# Tuning an antibody Fv against a CheX-like protein

The target is a chemotaxis phosphatase CheX-like domain-containing protein from Thermodesulfobacteriota: MSTVLEALVSSVNEVIKTYTGLEPKPGKAFVRTEPTALGDVSAVNGLAGSGFTGMLTVTFSQECLFKILAVLFGNEPESLNDEVCDAAGELANQICGAFRRRFEEQGISLQAAVPVIVTGKGHSITPLCASQRMAVPFEIDGTKLVVELCLDKKNKT

The starting Fv is: VH: QVQLVQSGAEVKKPGASVKVSCKASGYDILLTTSHWVRQAPGQGLEWMGRIIVFFVFPKYAPRLQDRVTMTRDTSTSTVYMELSSLRSEDTAVYYCARRRFPPHQDFYWGQGTTVTVSS VL: DVVMTQSPLSLPVTLGQPASISCKSSQSLKFYNKKDYLNWFQQRPGQSPRRLIYEASKLDSGVPDRFSGSGSGTDFTLKISRVEAEDVGVYYCMQNRFTPDTFGQGTRLEIK

Predicted starting complex, target first:
Amino acid sequence: MSTVLEALVSSVNEVIKTYTGLEPKPGKAFVRTEPTALGDVSAVNGLAGSGFTGMLTVTFSQECLFKILAVLFGNEPESLNDEVCDAAGELANQICGAFRRRFEEQGISLQAAVPVIVTGKGHSITPLCASQRMAVPFEIDGTKLVVELCLDKKNKT
Amino acid sequence: QVQLVQSGAEVKKPGASVKVSCKASGYDILLTTSHWVRQAPGQGLEWMGRIIVFFVFPKYAPRLQDRVTMTRDTSTSTVYMELSSLRSEDTAVYYCARRRFPPHQDFYWGQGTTVTVSS
Amino acid sequence: DVVMTQSPLSLPVTLGQPASISCKSSQSLKFYNKKDYLNWFQQRPGQSPRRLIYEASKLDSGVPDRFSGSGSGTDFTLKISRVEAEDVGVYYCMQNRFTPDTFGQGTRLEIK
């Protein structure tokens, strides 16, 4: 599990620095017990492969997402419109891809579904995972995002 | 030195399509937003749209969105603009321009591509 | 679309003298009391445009400090403190707050 947490942190750092030049500051990892998202926009990637099933979720505060997108767009978004949500999905897809590549290097092949975007103040996401849901918070210029992961290893019989 | 080199001049008939390329030389590639701007003879500048290069994430001027497509090929450091259903008023010099993300923030333009639409 | 109106459209200037170009937008370019999304471009004869100023007042890389931008909201100004021969060309303001990005009509600067 510590190697998994290192992969999450490295994946977020790689993607955010590459696309924005911003420096995400990881906080202390913790276990999630409640379904309420820790932000305003969540991008959810289902994971499967090599005997694993799971979910990787990137949740942005609106402030964090708008700060990131201001770099990419050249102006700050004014609302959570379709373009902003699509961009959040693409960011999450890139983080998920970086995470999957690090697992591939360990001999574990994971496939990811196209991300689903969930919005709404106080929205909730309940993964159908038996395993603990781990979370890593990140701070970018005083704004926040959280990456969450659960992975179930299926027992082969 | 960073340069943006565009494809050569084109002469087209009404109803045809044109695809203009814009190749970066040097190292100016994936951390950019690429814009397309055109200038009709004797006229000012008109923004056509932009693409966030790494994501292939376009936004087009509403007037043109049914006829314009922007794409890229990261292996050759090239972006493309394709304009379909050409009309005589599409006769212009077409420029690509790239804004680099922080910390650089500079703005480079290609040399322009003349597209002439005539019967 | 946001209409960008420049004045004057033609600006003859004596070499070494200051020049000033006005740009007005039909809508405020200031985002939530933060940045003004206004840019200035220079197009020398027979050349591609070059960005001079972004965010109303920030000088682009490699642009001489005799160029400066000022203004906020709907009213903006480009100034050249001492005009040089290489400053001949057409100057455009451009807004990038609202889609589509829009340019002013251009101001032709010429040396008398």

The site combines a hydrophobic helical patch (Tyr19, Val71, Leu72, Phe73, Leu91), a loop from Gly74 to Ser79, and an acidic helical stretch (Glu83, Asp86, Glu90). Antibody residues are marked HC or LC for heavy or light chain and numbered sequentially along each; unmarked residues belong to the target. All structures and binding effects here are computed, not measured. Each candidate is compared with the baseline, the best design so far.

## 1. LC Tyr37→Asn

LC Tyr37, in CDR-L1, lies against Asn75 and hydrogen-bonds to the Glu76 backbone. In the prediction, the substitution appears severely detrimental to binding. No reliable pose emerges; asparagine is probably too short to reach the loop as tyrosine does.

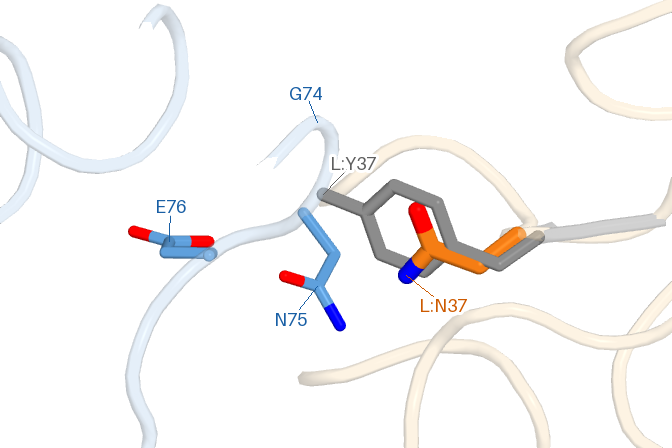
LC Tyr37→Asn, with the old side chain gray, the new one orange, and target Gly74, Asn75 and Glu76 blue. Only one of the repeated predictions is pictured each time, with dashes for its possible hydrogen bonds; the description keeps to bonds found in a majority of the models.

## 2. HC Phe101→Gly

HC Phe101, in CDR-H3, rests on Tyr19, Val71 and Leu72. The glycine variant is predicted to bind less strongly. Glycine only grazes Thr20, while HC Phe55 picks up Phe73 and HC Phe57 loses Glu83. Removing the ring likely leaves part of the hydrophobic patch uncovered.

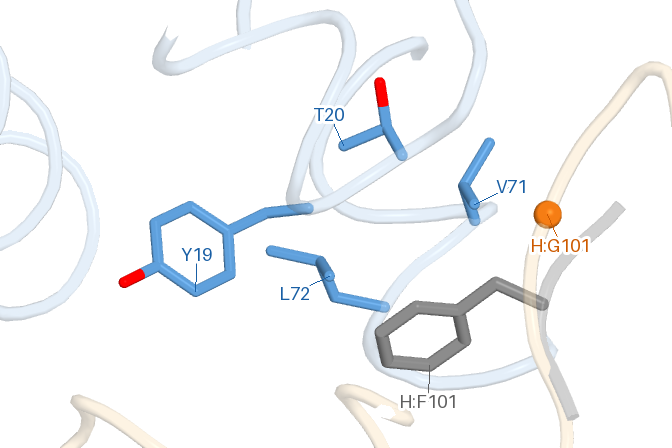
HC Phe101→Gly beside target Tyr19, Thr20, Val71 and Leu72.

## 3. HC Arg99→Ile

HC Arg99, in CDR-H3, hydrogen-bonds to the backbone of Val71 and Leu72. Swapped into the baseline, isoleucine sharply impairs predicted binding. The Fv can no longer be placed with confidence, plausibly because a hydrocarbon side chain has nothing to donate to those carbonyls.

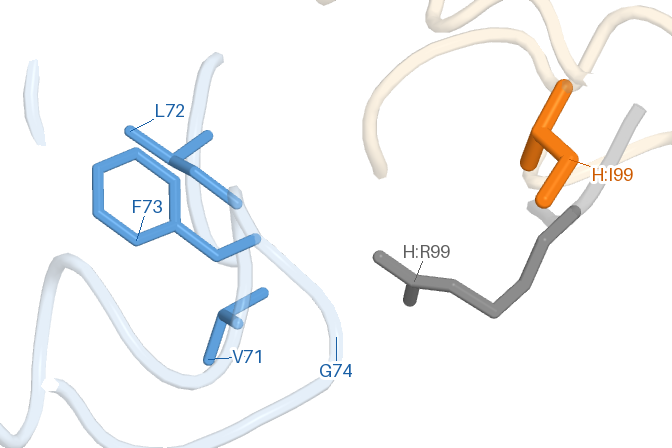
HC Arg99→Ile with target Val71 through Gly74.

## 4. LC Tyr37→Ser

Serine replaces the ring that meets Asn75 and the Glu76 backbone. This appears highly detrimental to modelled binding, and the pose is unresolved. A hydroxyl alone seems insufficient without the ring to position it and supply packing.

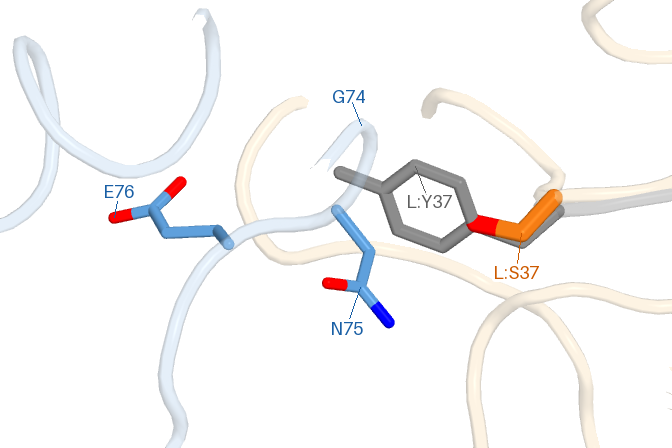
LC Tyr37→Ser, overlaid on the earlier pose, with target Gly74, Asn75 and Glu76.

## 5. HC Phe55→Tyr and LC Lys34→Tyr

HC Phe55, in CDR-H2, contacts Leu72, Glu90 and Leu91; LC Lys34, in CDR-L1, just brushes Glu76. The double variant is expected to bind less strongly. LC Tyr34 gains a hydrogen bond to Glu76, but HC Tyr55 leaves both leucines and sits against Asp86, Ala87 and Glu90. Lost hydrophobic packing may outweigh the new bond, though neither substitution is tested alone.

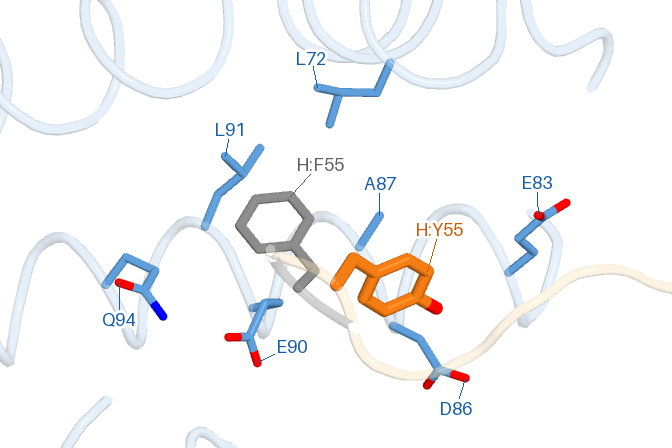
HC Phe55→Tyr among target residues including Leu72, Asp86, Ala87, Glu90 and Leu91.

## 6. HC Phe57→Leu

HC Phe57, in CDR-H2, spans Phe73, Glu83, Asp86 and Ala87. Introducing leucine leaves predicted binding about the same, and the baseline stands. Leucine keeps only the Glu83 contact, suggesting that the ring's wider footprint adds little.

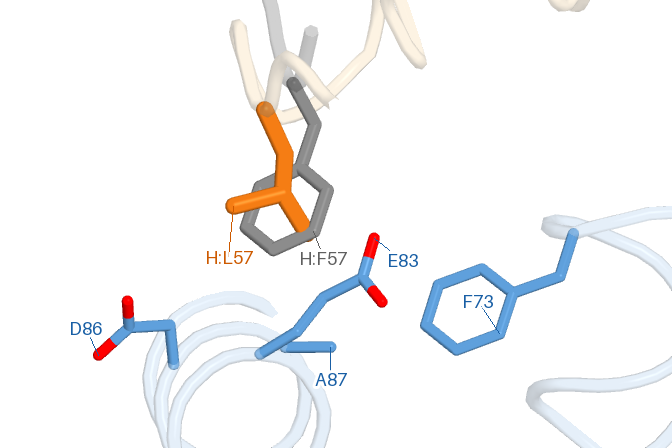
HC Phe57→Leu with target Phe73, Glu83, Asp86 and Ala87.

## 7. HC Thr33→Tyr and HC Phe101→Tyr

HC Thr33, in CDR-H1, hydrogen-bonds to the Leu72 backbone, and HC Phe101 covers Tyr19, Val71 and Leu72. Together the substitutions appear very damaging to computed binding. Without a trustworthy pose the cause is open: tyrosine may overfill the threonine's space, or the added hydroxyl at HC 101 may suit its hydrophobic surroundings poorly.

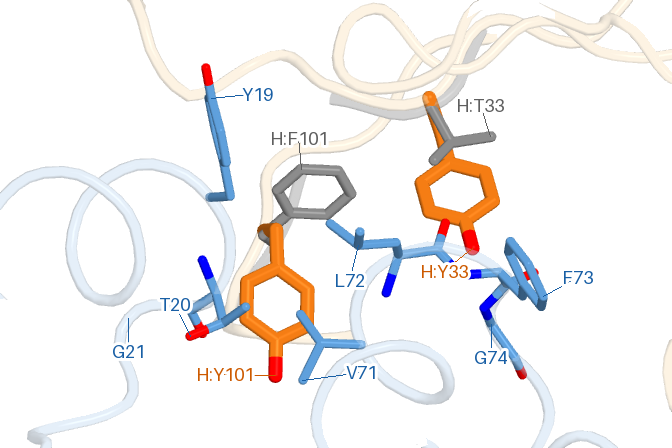
HC Thr33→Tyr and HC Phe101→Tyr, overlaid on the earlier pose, with target Tyr19 through Gly21 and Val71 through Gly74.

## 8. HC Arg99→Gly

This removes the side chain that bonds to the Val71 and Leu72 backbone. The variant is predicted to bind far less strongly, and it finds no dependable pose. Since glycine and isoleucine fare alike, losing arginine's hydrogen bonds is a likelier explanation than crowding by isoleucine.

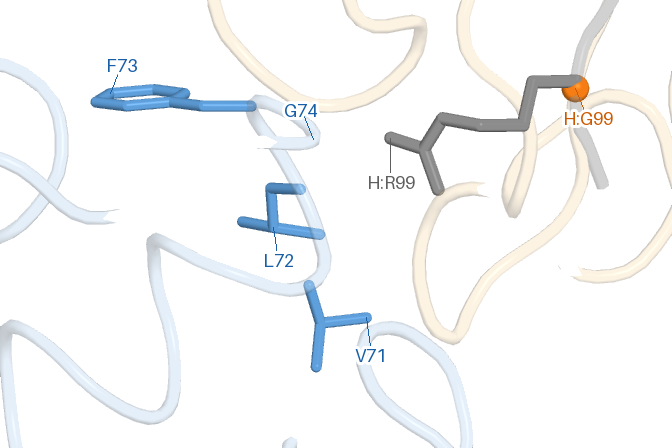
HC Arg99→Gly, overlaid on the earlier pose, with target Val71 through Gly74.

## 9. HC Leu31→Glu

HC Leu31, in CDR-H1, leans on Thr18 and Tyr19. Placed in the baseline, glutamate boosts predicted binding and is carried forward. It only skims Thr18, so the contacts do not explain the gain. Perhaps this position is exposed enough to prefer a well-solvated side chain.

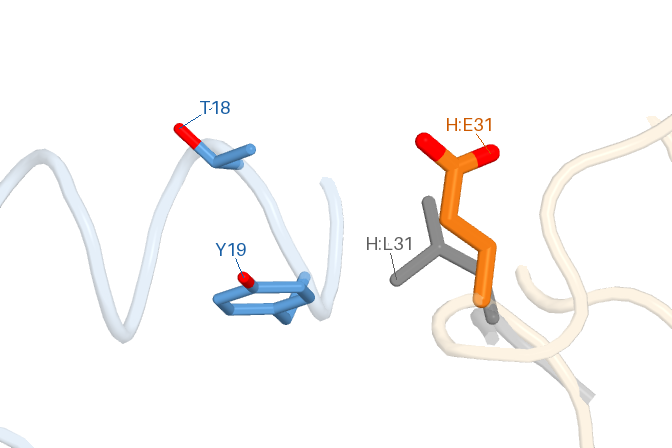
HC Leu31→Glu beside target Thr18 and Tyr19.

## 10. HC Arg99→Asn and LC Asn96→His

HC Arg99 holds the Val71 and Leu72 backbone. LC Asn96, in CDR-L3, hydrogen-bonds to the Gly74 backbone and, through its own main chain, to Asn75. The pair appears strongly detrimental to predicted binding, and no convincing complex results. Asparagine probably lacks arginine's reach; given the earlier losses at HC 99, the histidine cannot be judged.

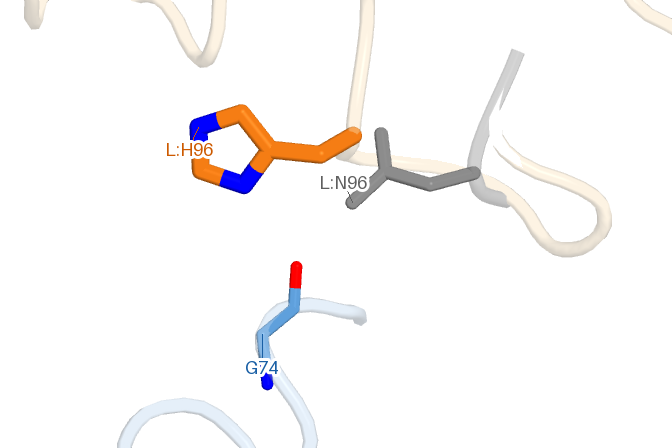
LC Asn96→His beside target Gly74.

## 11. HC Gln105→Met and LC Phe31→Ile

HC Gln105, in CDR-H3, has no persistent target contact, while LC Phe31, in CDR-L1, lies along Glu76, Pro77 and Glu78. This candidate is expected to bind more strongly, and both substitutions join the baseline. HC Met105 still makes no lasting contact, and LC Ile31 keeps only Glu78. The contacts offer no clear reason, and neither change can take sole credit.

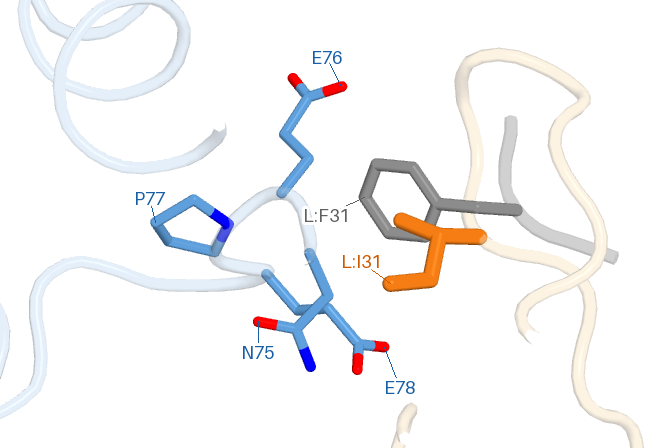
LC Phe31→Ile with target Asn75 through Glu78.

## 12. LC Asp101→Trp

LC Asp101, in CDR-L3, does not consistently touch the target. Swapping in tryptophan impairs modelled binding. The indole grazes Phe73, Gly74 and Asn75, and LC Ile31 adds a contact with Glu76. Such glancing contacts may not repay the cost of extra bulk beside the hydrogen-bonded loop.

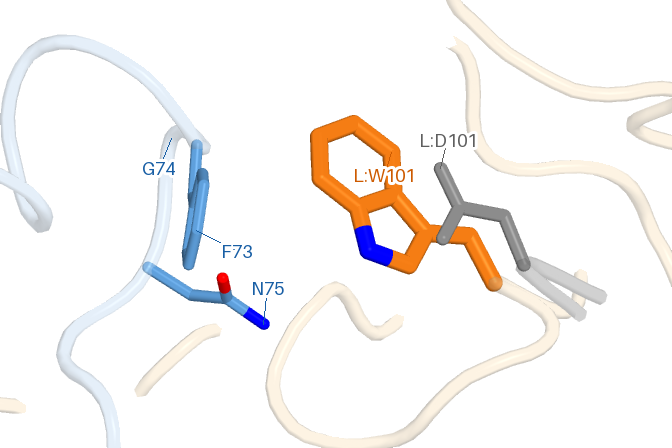
LC Asp101→Trp with target Phe73, Gly74 and Asn75.

## 13. LC Tyr32→Thr

LC Tyr32, in CDR-L1, has no stable target contact in this baseline. The substitution appears inconsequential for predicted binding and is not kept. Threonine makes no lasting contact either. LC Arg97 loses its main-chain hydrogen bond to Asn75, which suggests that bond is dispensable.

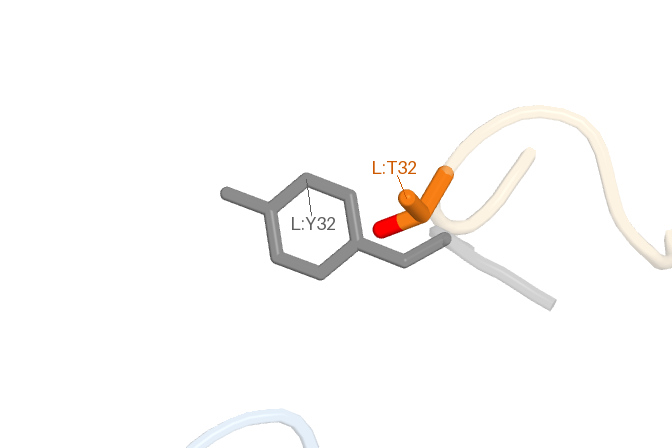
LC Tyr32→Thr, with no target residue near enough to draw.

## 14. HC Arg50→His and LC Arg97→Ile

HC Arg50, in CDR-H2, forms a salt bridge with Glu83. LC Arg97, in CDR-L3, forms one with Glu78, besides its main-chain bond to Asn75. The variant is predicted to bind much less strongly, and its pose is uncertain. Removing two positive charges that face an acidic surface is the likely cause, though their shares cannot be separated.

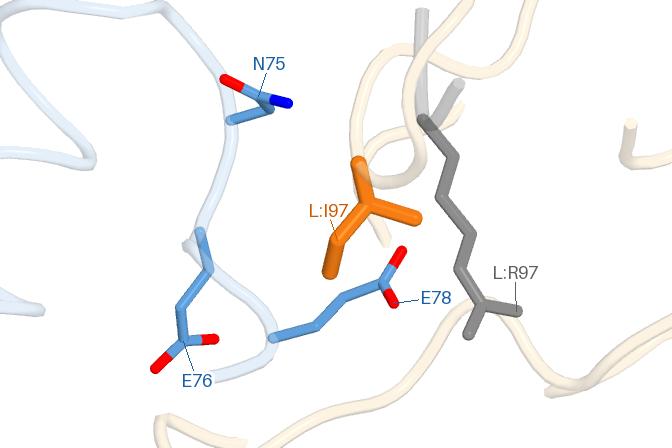
LC Arg97→Ile with target Asn75, Glu76 and Glu78.

## 15. HC Phe55→Leu

In the current baseline, HC Phe55 touches Leu72, Glu90, Leu91 and Gln94. Putting leucine here improves predicted binding, and it is retained. Leucine keeps Glu90 and Leu91, while neighbouring HC Phe54 gains Leu91. A smaller hydrophobic side chain may let the adjacent ring settle closer.

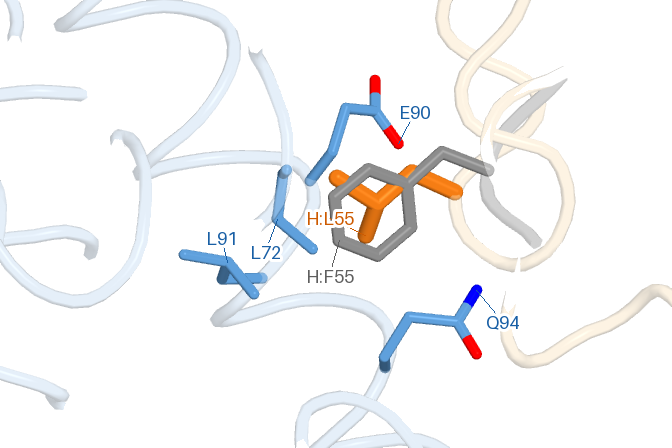
HC Phe55→Leu with target Leu72, Glu90, Leu91 and Gln94.

## The resulting design and what the target favors

The best design is candidate 15, carrying HC Leu31→Glu, HC Phe55→Leu, HC Gln105→Met and LC Phe31→Ile: VH: QVQLVQSGAEVKKPGASVKVSCKASGYDILETTSHWVRQAPGQGLEWMGRIIVFLVFPKYAPRLQDRVTMTRDTSTSTVYMELSSLRSEDTAVYYCARRRFPPHMDFYWGQGTTVTVSS VL: DVVMTQSPLSLPVTLGQPASISCKSSQSLKIYNKKDYLNWFQQRPGQSPRRLIYEASKLDSGVPDRFSGSGSGTDFTLKISRVEAEDVGVYYCMQNRFTPDTFGQGTRLEIK

It is predicted to bind far better than the starting Fv, with a confidently modelled interface. In this model HC Leu30 and HC Glu31 meet Tyr19, LC Tyr32 engages Glu76 through Glu78, and LC Lys34 forms a salt bridge with Glu76.

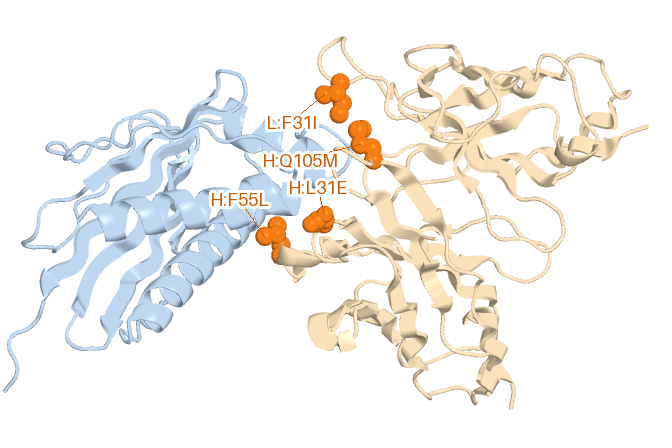
The final complex, with the target pale blue, the binder pale orange and the substituted side chains as orange spheres.

Above all, the predictions favor keeping the hydrogen bonds to the target's backbone: arginine at HC 99 for Val71 and Leu72, and tyrosine at LC 37 for Glu76. HC Thr33 and LC Asn96 bond to the same stretch, while HC Arg50 and LC Arg97 pair with Glu83 and Glu78. These four also look worth keeping, although the evidence comes only from double substitutions.

Over the hydrophobic patch, the models favor nonpolar cover, with phenylalanine at HC 101 and leucine at HC 55 beside HC Phe54. More contact is not always better: HC 57 tolerates leucine, HC 31 prefers glutamate to leucine, and isoleucine at LC 31 does well alongside HC Met105. The changes to avoid are shortening the side chains that reach the target's backbone, stripping both salt-bridging arginines, removing the ring at HC 101, and placing a bulky tryptophan at LC 101.